# Reading a minibinder's interface with PBS lyase

The binder covers a mostly helical surface of PBS lyase, where a hydrophobic middle is bordered by lysines, arginines and other polar residues.

Target sequence: MSQDRIQALQKILKDPDASVRQAAADSLDALEARGSLQSLIEQLRTGDRGQRIAAVCALEQVQSPGVFVPLLAALKNDDPDLRAAVARVLGSKRHPKTLGALVKALKDPVPGVQAEIIRALSAFSDRRIPACLAPYLKGGDEVALAAIDALAHLGFAEGEPFLLESLGDERSAVRRGAAAALGRLNQ

The starting design, a three-helix minibinder of 69 residues: MEDFFDEDDIEEFAEYIEQMSPPMVRFLVMLFRENFGGDDDDDPHPDGEDDEELRRRLLFRVKKIFREA

Binder helix 2 runs across target I41, V69 and A73, beside R45. Helices 1 and 3 meet target L72 and K97, and the N-terminal loop reaches target V103 and R128.

All structures and binding changes here are computed predictions, not laboratory measurements. Each trial is compared with the baseline, the best design so far, and its mutations are carried forward only if it comes out ahead.

## Around the rim

Trial 1 makes the mutation E12R in helix 1, where E12 hydrogen-bonds to target H95 and lies against K97. The change is predicted to be harmful. The variant cannot be placed reliably on the target, so its contacts are unknown, but a positive charge beside K97 is plausibly repelled.

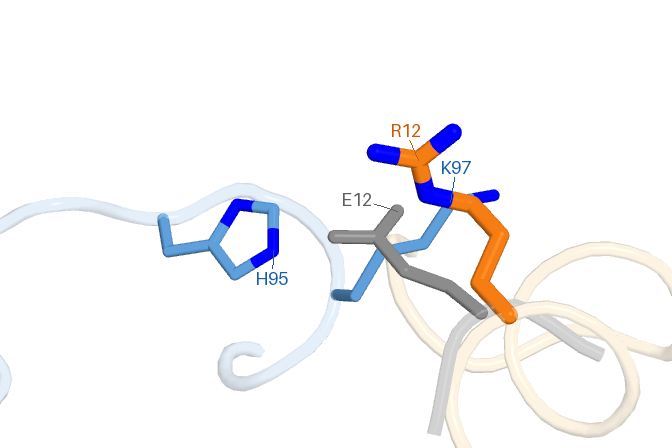
E12R is overlaid on the baseline pose, with the old side chain in gray, the new one in orange, and target H95 and K97 in blue. Dashes in these pictures mark polar contacts in a single prediction; only those that persist from model to model count as bonds in the text.

Trial 2 combines F4V and I65M. F4, in the N-terminal loop, nestles among target L99, V103, R128 and C132, while I65 in helix 3 touches target L72 and A101. Predicted binding is reduced, and no dependable pose emerges. Valine may be too small to replace the ring, though either mutation could be responsible.

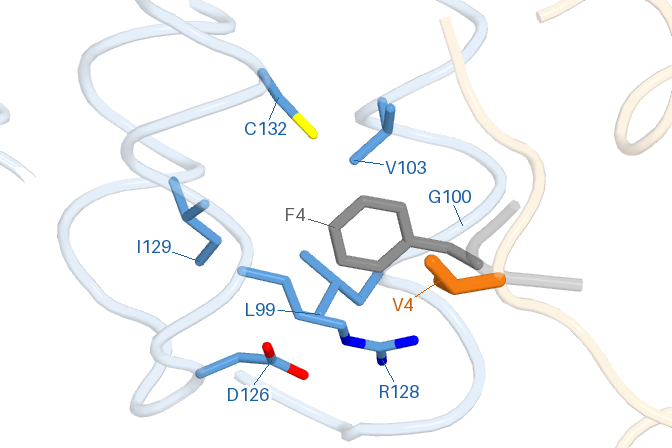
F4V is overlaid on the baseline pose near target L99, V103, R128 and C132.

Trial 3 changes helix 2 with M30R and F36L. M30 grazes target R45, and F36 rests on target K76. The pair comes out behind in the prediction. Its placement is uncertain, so contacts cannot explain the loss, although leucine might cover the lysine's hydrocarbon stem less well than a ring.

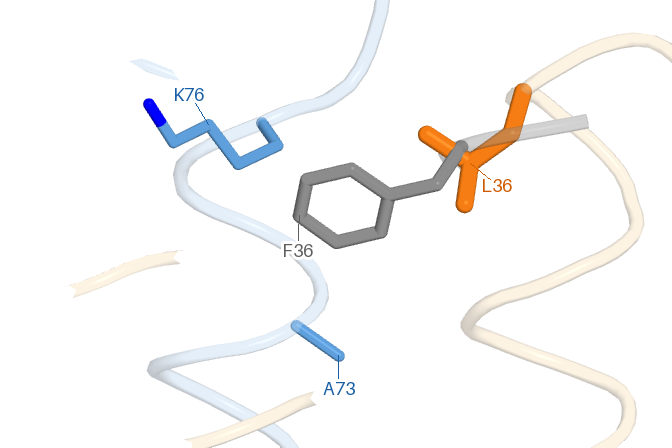
F36L is overlaid on the baseline pose beside target A73 and K76.

Trial 4 pairs E12R, next to target H95 and K97, with M24F in helix 2, where M24 contacts target Q38 and I41. The combination is predicted to be harmful, again without a trustworthy pose. Since E12R does this alone, we learn little about F24.

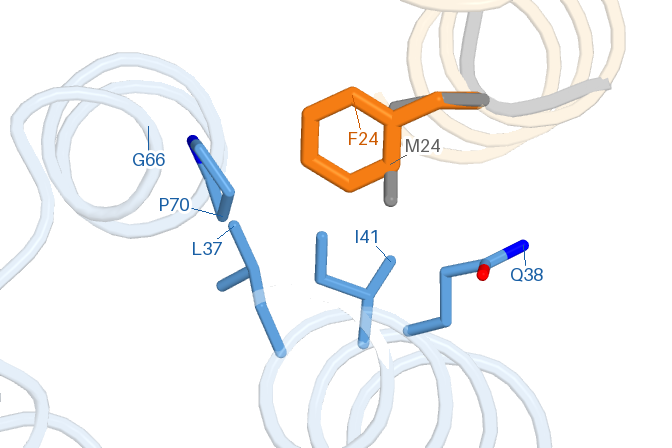
M24F is overlaid on the baseline pose near target Q38 and I41.

## The faces of helices 1 and 2

Trial 5 introduces M24T and F27E in helix 2. M24 lies against target Q38 and I41, while F27 only skims target I41, E42 and R45. Predicted binding is greatly improved, and both mutations enter the baseline.

E27 forms a salt bridge with R45, despite touching the like-charged E42, and T24 keeps only faint contact with Q38 and I41. Binder M20 also gains contact with target G66, and binder M30 with R45. Trading a poorly engaged ring for a charge partner is a likely explanation, but the two mutations are not tested separately.

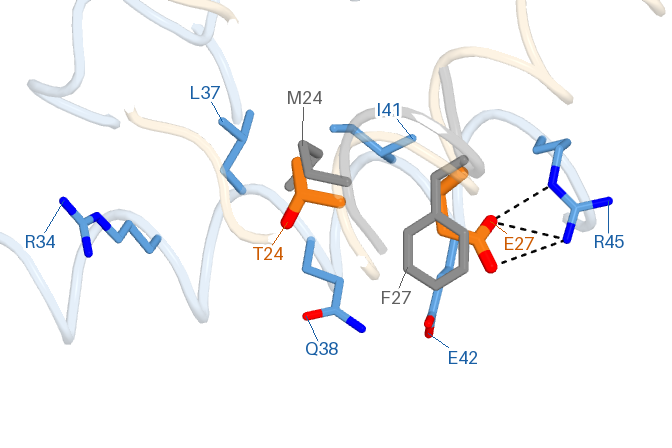
F27E and M24T are shown with target Q38, I41, E42 and R45.

Trial 6 tests F13V and S21T. F13 in helix 1 sits against target L72 and K97, and S21, in the following loop, brushes target Q38. This variant falls behind in the prediction. V13 touches target F68 in place of the ring's partners, while T21 stays marginal. Binder E12 gains a salt bridge to K97 but loses its hydrogen bond to H95, and binder L58 leaves target V69. Lost aromatic packing is the likelier cause.

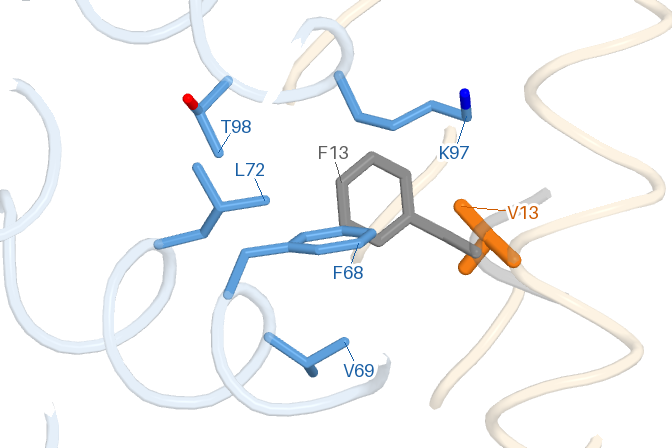
F13V is shown with target F68, L72 and K97.

Trial 7 makes P23G and E34Q in helix 2. P23 lightly touches target Q38, and E34 forms a salt bridge with target R45. Predicted binding is essentially unchanged. G23 remains peripheral, and Q34 stays against R45 and hydrogen-bonds to its backbone, perhaps compensating for the lost charge pair.

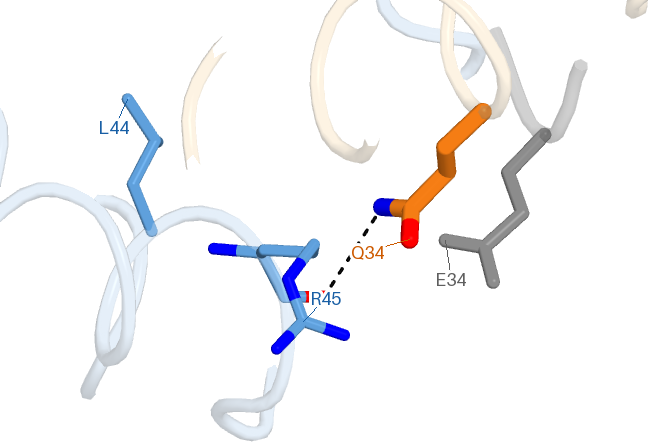
E34Q is shown beside target L44 and R45.

Trial 8, E12D, shortens the side chain that reaches target H95 and K97. The mutation is predicted to be harmless. D12 gives up the H95 hydrogen bond and gains a salt bridge with K97, apparently an even exchange. Set beside E12R, this suggests that negative charge suits the spot better than positive charge.

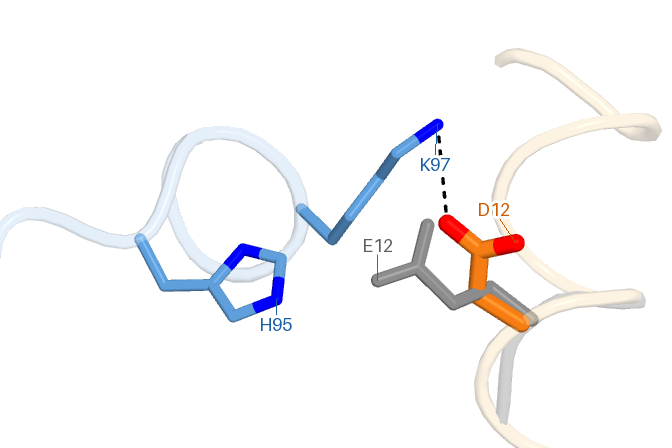
E12D is shown with target H95 and K97.

## The hydrophobic patches

Trial 9 makes F4M, replacing the ring that contacts target L99, G100, V103, R128 and C132 in this baseline. Predicted binding is reduced. M4 keeps only R128, which it touches and hydrogen-bonds through the backbone, and binder F66 gains a backbone hydrogen bond to target K104. A flexible chain seems unable to fill this patch as a broad ring does, which also fits the trial containing F4V.

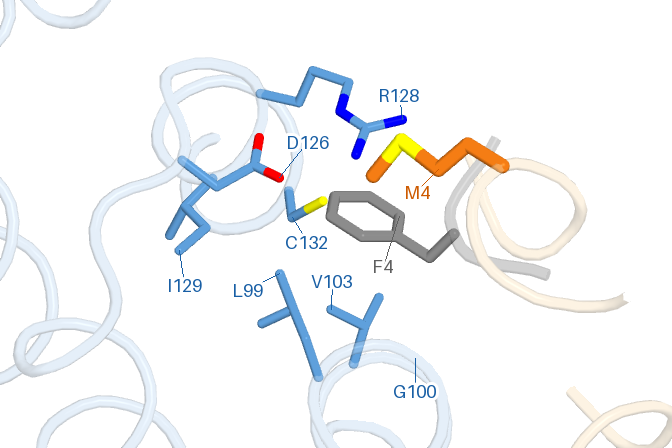
F4M is shown among target L99, G100, V103, R128 and C132.

Trial 10 combines Y16F and L31Y. Y16 in helix 1 rests on target P65 and hydrogen-bonds to H95, while L31 in helix 2 fits among target L44, R45, P70 and A73. The design comes out far behind in the prediction.

F16 touches P65, F68 and H95 without the hydrogen bond, and Y31 no longer meets P70. Binder N35 loses its hydrogen bond to the A73 backbone and its contact with target K76, and binder F13 parts from target K97. The bulky tyrosine may unseat helix 2, although a cost from Y16F cannot be excluded.

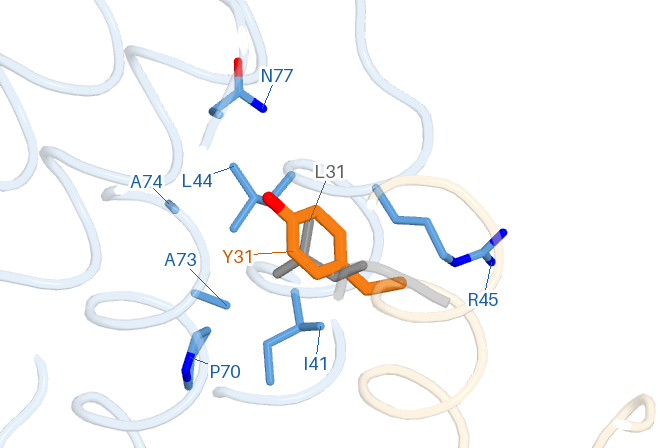
L31Y is shown among target L44, R45, P70 and A73.

Trial 11, I65V, removes a carbon from the helix 3 residue facing target L72 and A101. It is predicted to be helpful and joins the baseline. V65 keeps both partners, and binder E68 gains a backbone hydrogen bond to target K76. A compact side chain may let the C-terminus settle more favorably, consistent with the setback when the longer methionine accompanies F4V.

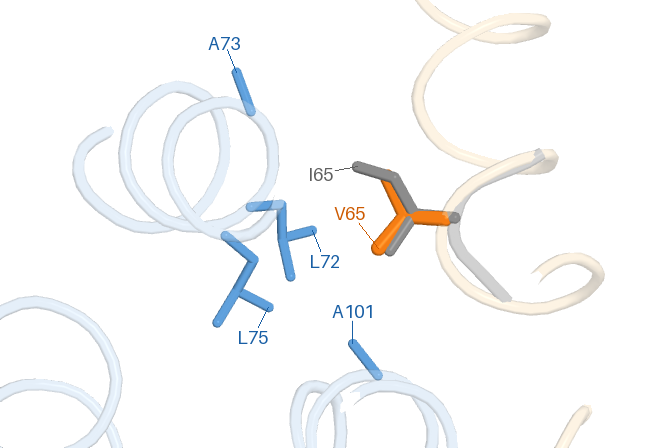
I65V is shown with target L72 and A101.

## The edges and connecting loops

Trial 12 exchanges two helix 1 residues through E12Y and Y16E. Both originals hydrogen-bond to target H95, with E12 also touching target K97 and Y16 touching target P65. The pair comes out ahead in the prediction and becomes the baseline.

Y12 hydrogen-bonds to H95 and lies against both H95 and K97, while E16 retains only P65. Binder E2 gains a salt bridge with target R128, and binder V62 meets target V69, whereas M20 and V65 lose target G66 and A101, respectively. Tyrosine may combine packing and hydrogen bonding better from position 12, but the credit belongs to the pair.

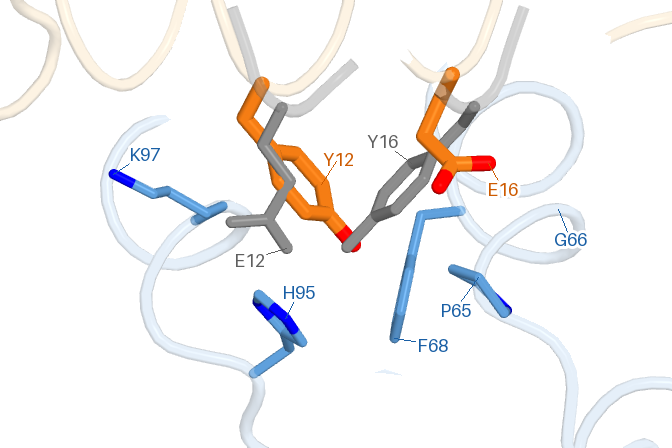
E12Y and Y16E are shown with target P65, H95 and K97.

Trial 13 places G38Q and D41G in the loop after helix 2, where neither original residue has lasting contact with the target. Predicted binding stays about the same. The replacements make no stable contact either, which probably explains the indifference.

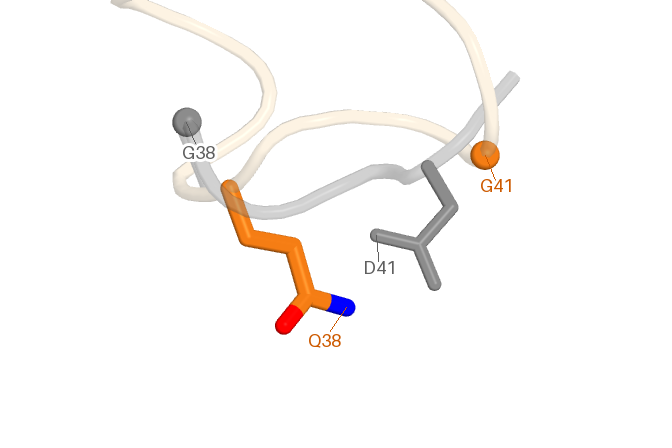
G38Q and D41G are shown with no target residue near enough to draw.

Trial 14 tests S21P and M30R. S21 grazes target Q38, and M30 leans on target R45. Together they are predicted to be harmless. P21 remains marginal, and R30 keeps contact with R45 despite their like charges, perhaps buffered by binder E27 and E34. This casts suspicion on F36L in trial 3, although that baseline lacks E27.

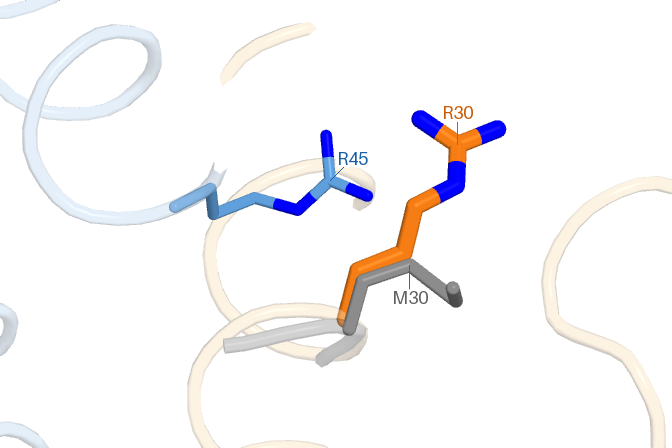
M30R is shown beside target R45.

Trial 15 introduces S21Y and T24Y. Both original residues brush target Q38, and T24 also skims target I41. Predicted binding is reduced. Both tyrosines reach target R34, and Y24 hydrogen-bonds to its backbone while touching L37, Q38 and I41. Binder F13 gains target V69, but binder N35 loses its packing against target A73. The contacts do not clearly explain the result, though bulk at one end of helix 2 might loosen the other.

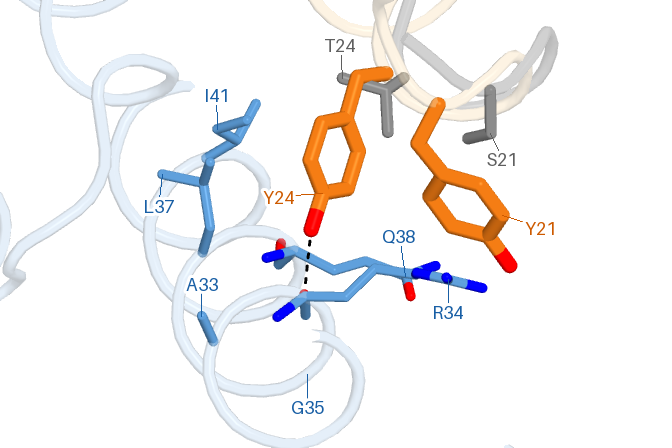
T24Y and S21Y are shown with target R34, L37, Q38 and I41.

Trial 16 combines M20Y and F66S. Loop residue M20 touches target V69, while F66 in helix 3 covers target L72, G100 and A101. The variant finishes roughly level in the prediction.

Y20 keeps V69 and adds packing and a hydrogen bond to the backbone at target G66, whereas S66 scarcely reaches the ring's partners. Binder F13 gains V69, and binder K64 gains a backbone hydrogen bond to target K104. Meanwhile, binder M1, F4 and E68 lose links to target C132, G100 and K76, respectively. Gains may offset losses, so F66 is not shown to be dispensable.

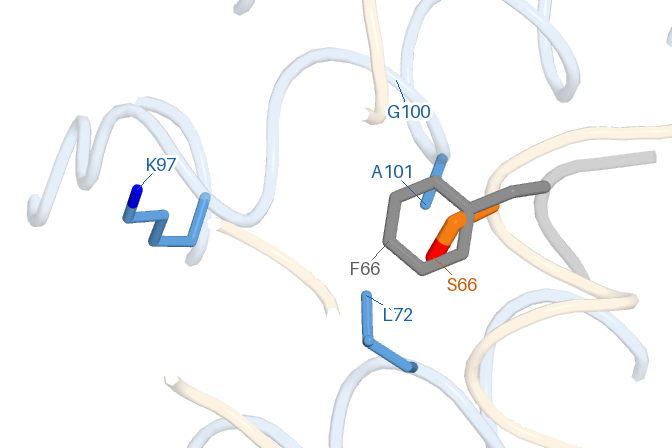
F66S is shown with target L72, G100 and A101.

## The whole interface

The best design is the one from trial 12, carrying E12Y, Y16E, M24T, F27E and I65V. It comes out far ahead of the start in the prediction, and its interface is modelled with confidence.

Final sequence: MEDFFDEDDIEYFAEEIEQMSPPTVRELVMLFRENFGGDDDDDPHPDGEDDEELRRRLLFRVKKVFREA

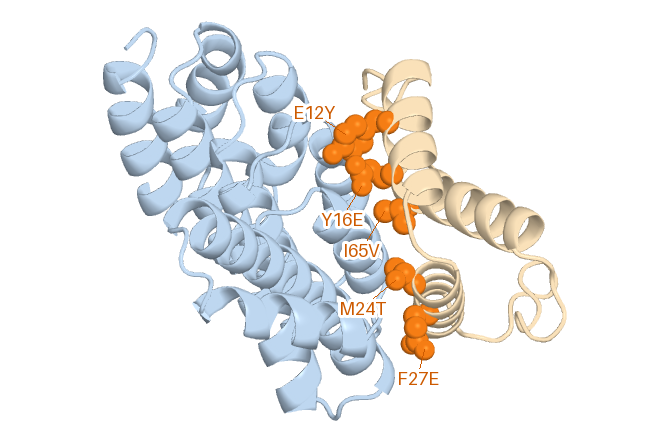
The final complex shows the target in pale blue and the binder in pale orange, with side chains changed from the start as orange spheres.

The predictions favor hydrophobic side chains of well-matched size: phenylalanine at binder position 4 for the target's V103 patch, phenylalanine at 13 against L72 and K97, leucine at 31 beside P70 and A73, and compact valine at 65. Positions 4 and 65 have single-mutation support, while 13 and 31 are inferred from pairs. Binder L28, F32, F36, V62 and F66 extend the modelled packing, and N35 hydrogen-bonds to target A73 and N77, but none of these is tested alone.

At the rim, the predictions favor glutamate at binder position 27, facing target R45, together with a small threonine at 24. They also favor tyrosine at 12, against target H95 and K97, together with glutamate at 16. Positions 23, 30, 34, 38 and 41 appear more tolerant.

They argue against arginine at 12 and against removing the ring at 4. Less certainly, they disfavor replacing the rings at 13 and 36 or introducing tyrosine at 31, or at 21 and 24 together, where extra contacts come with weaker predicted binding.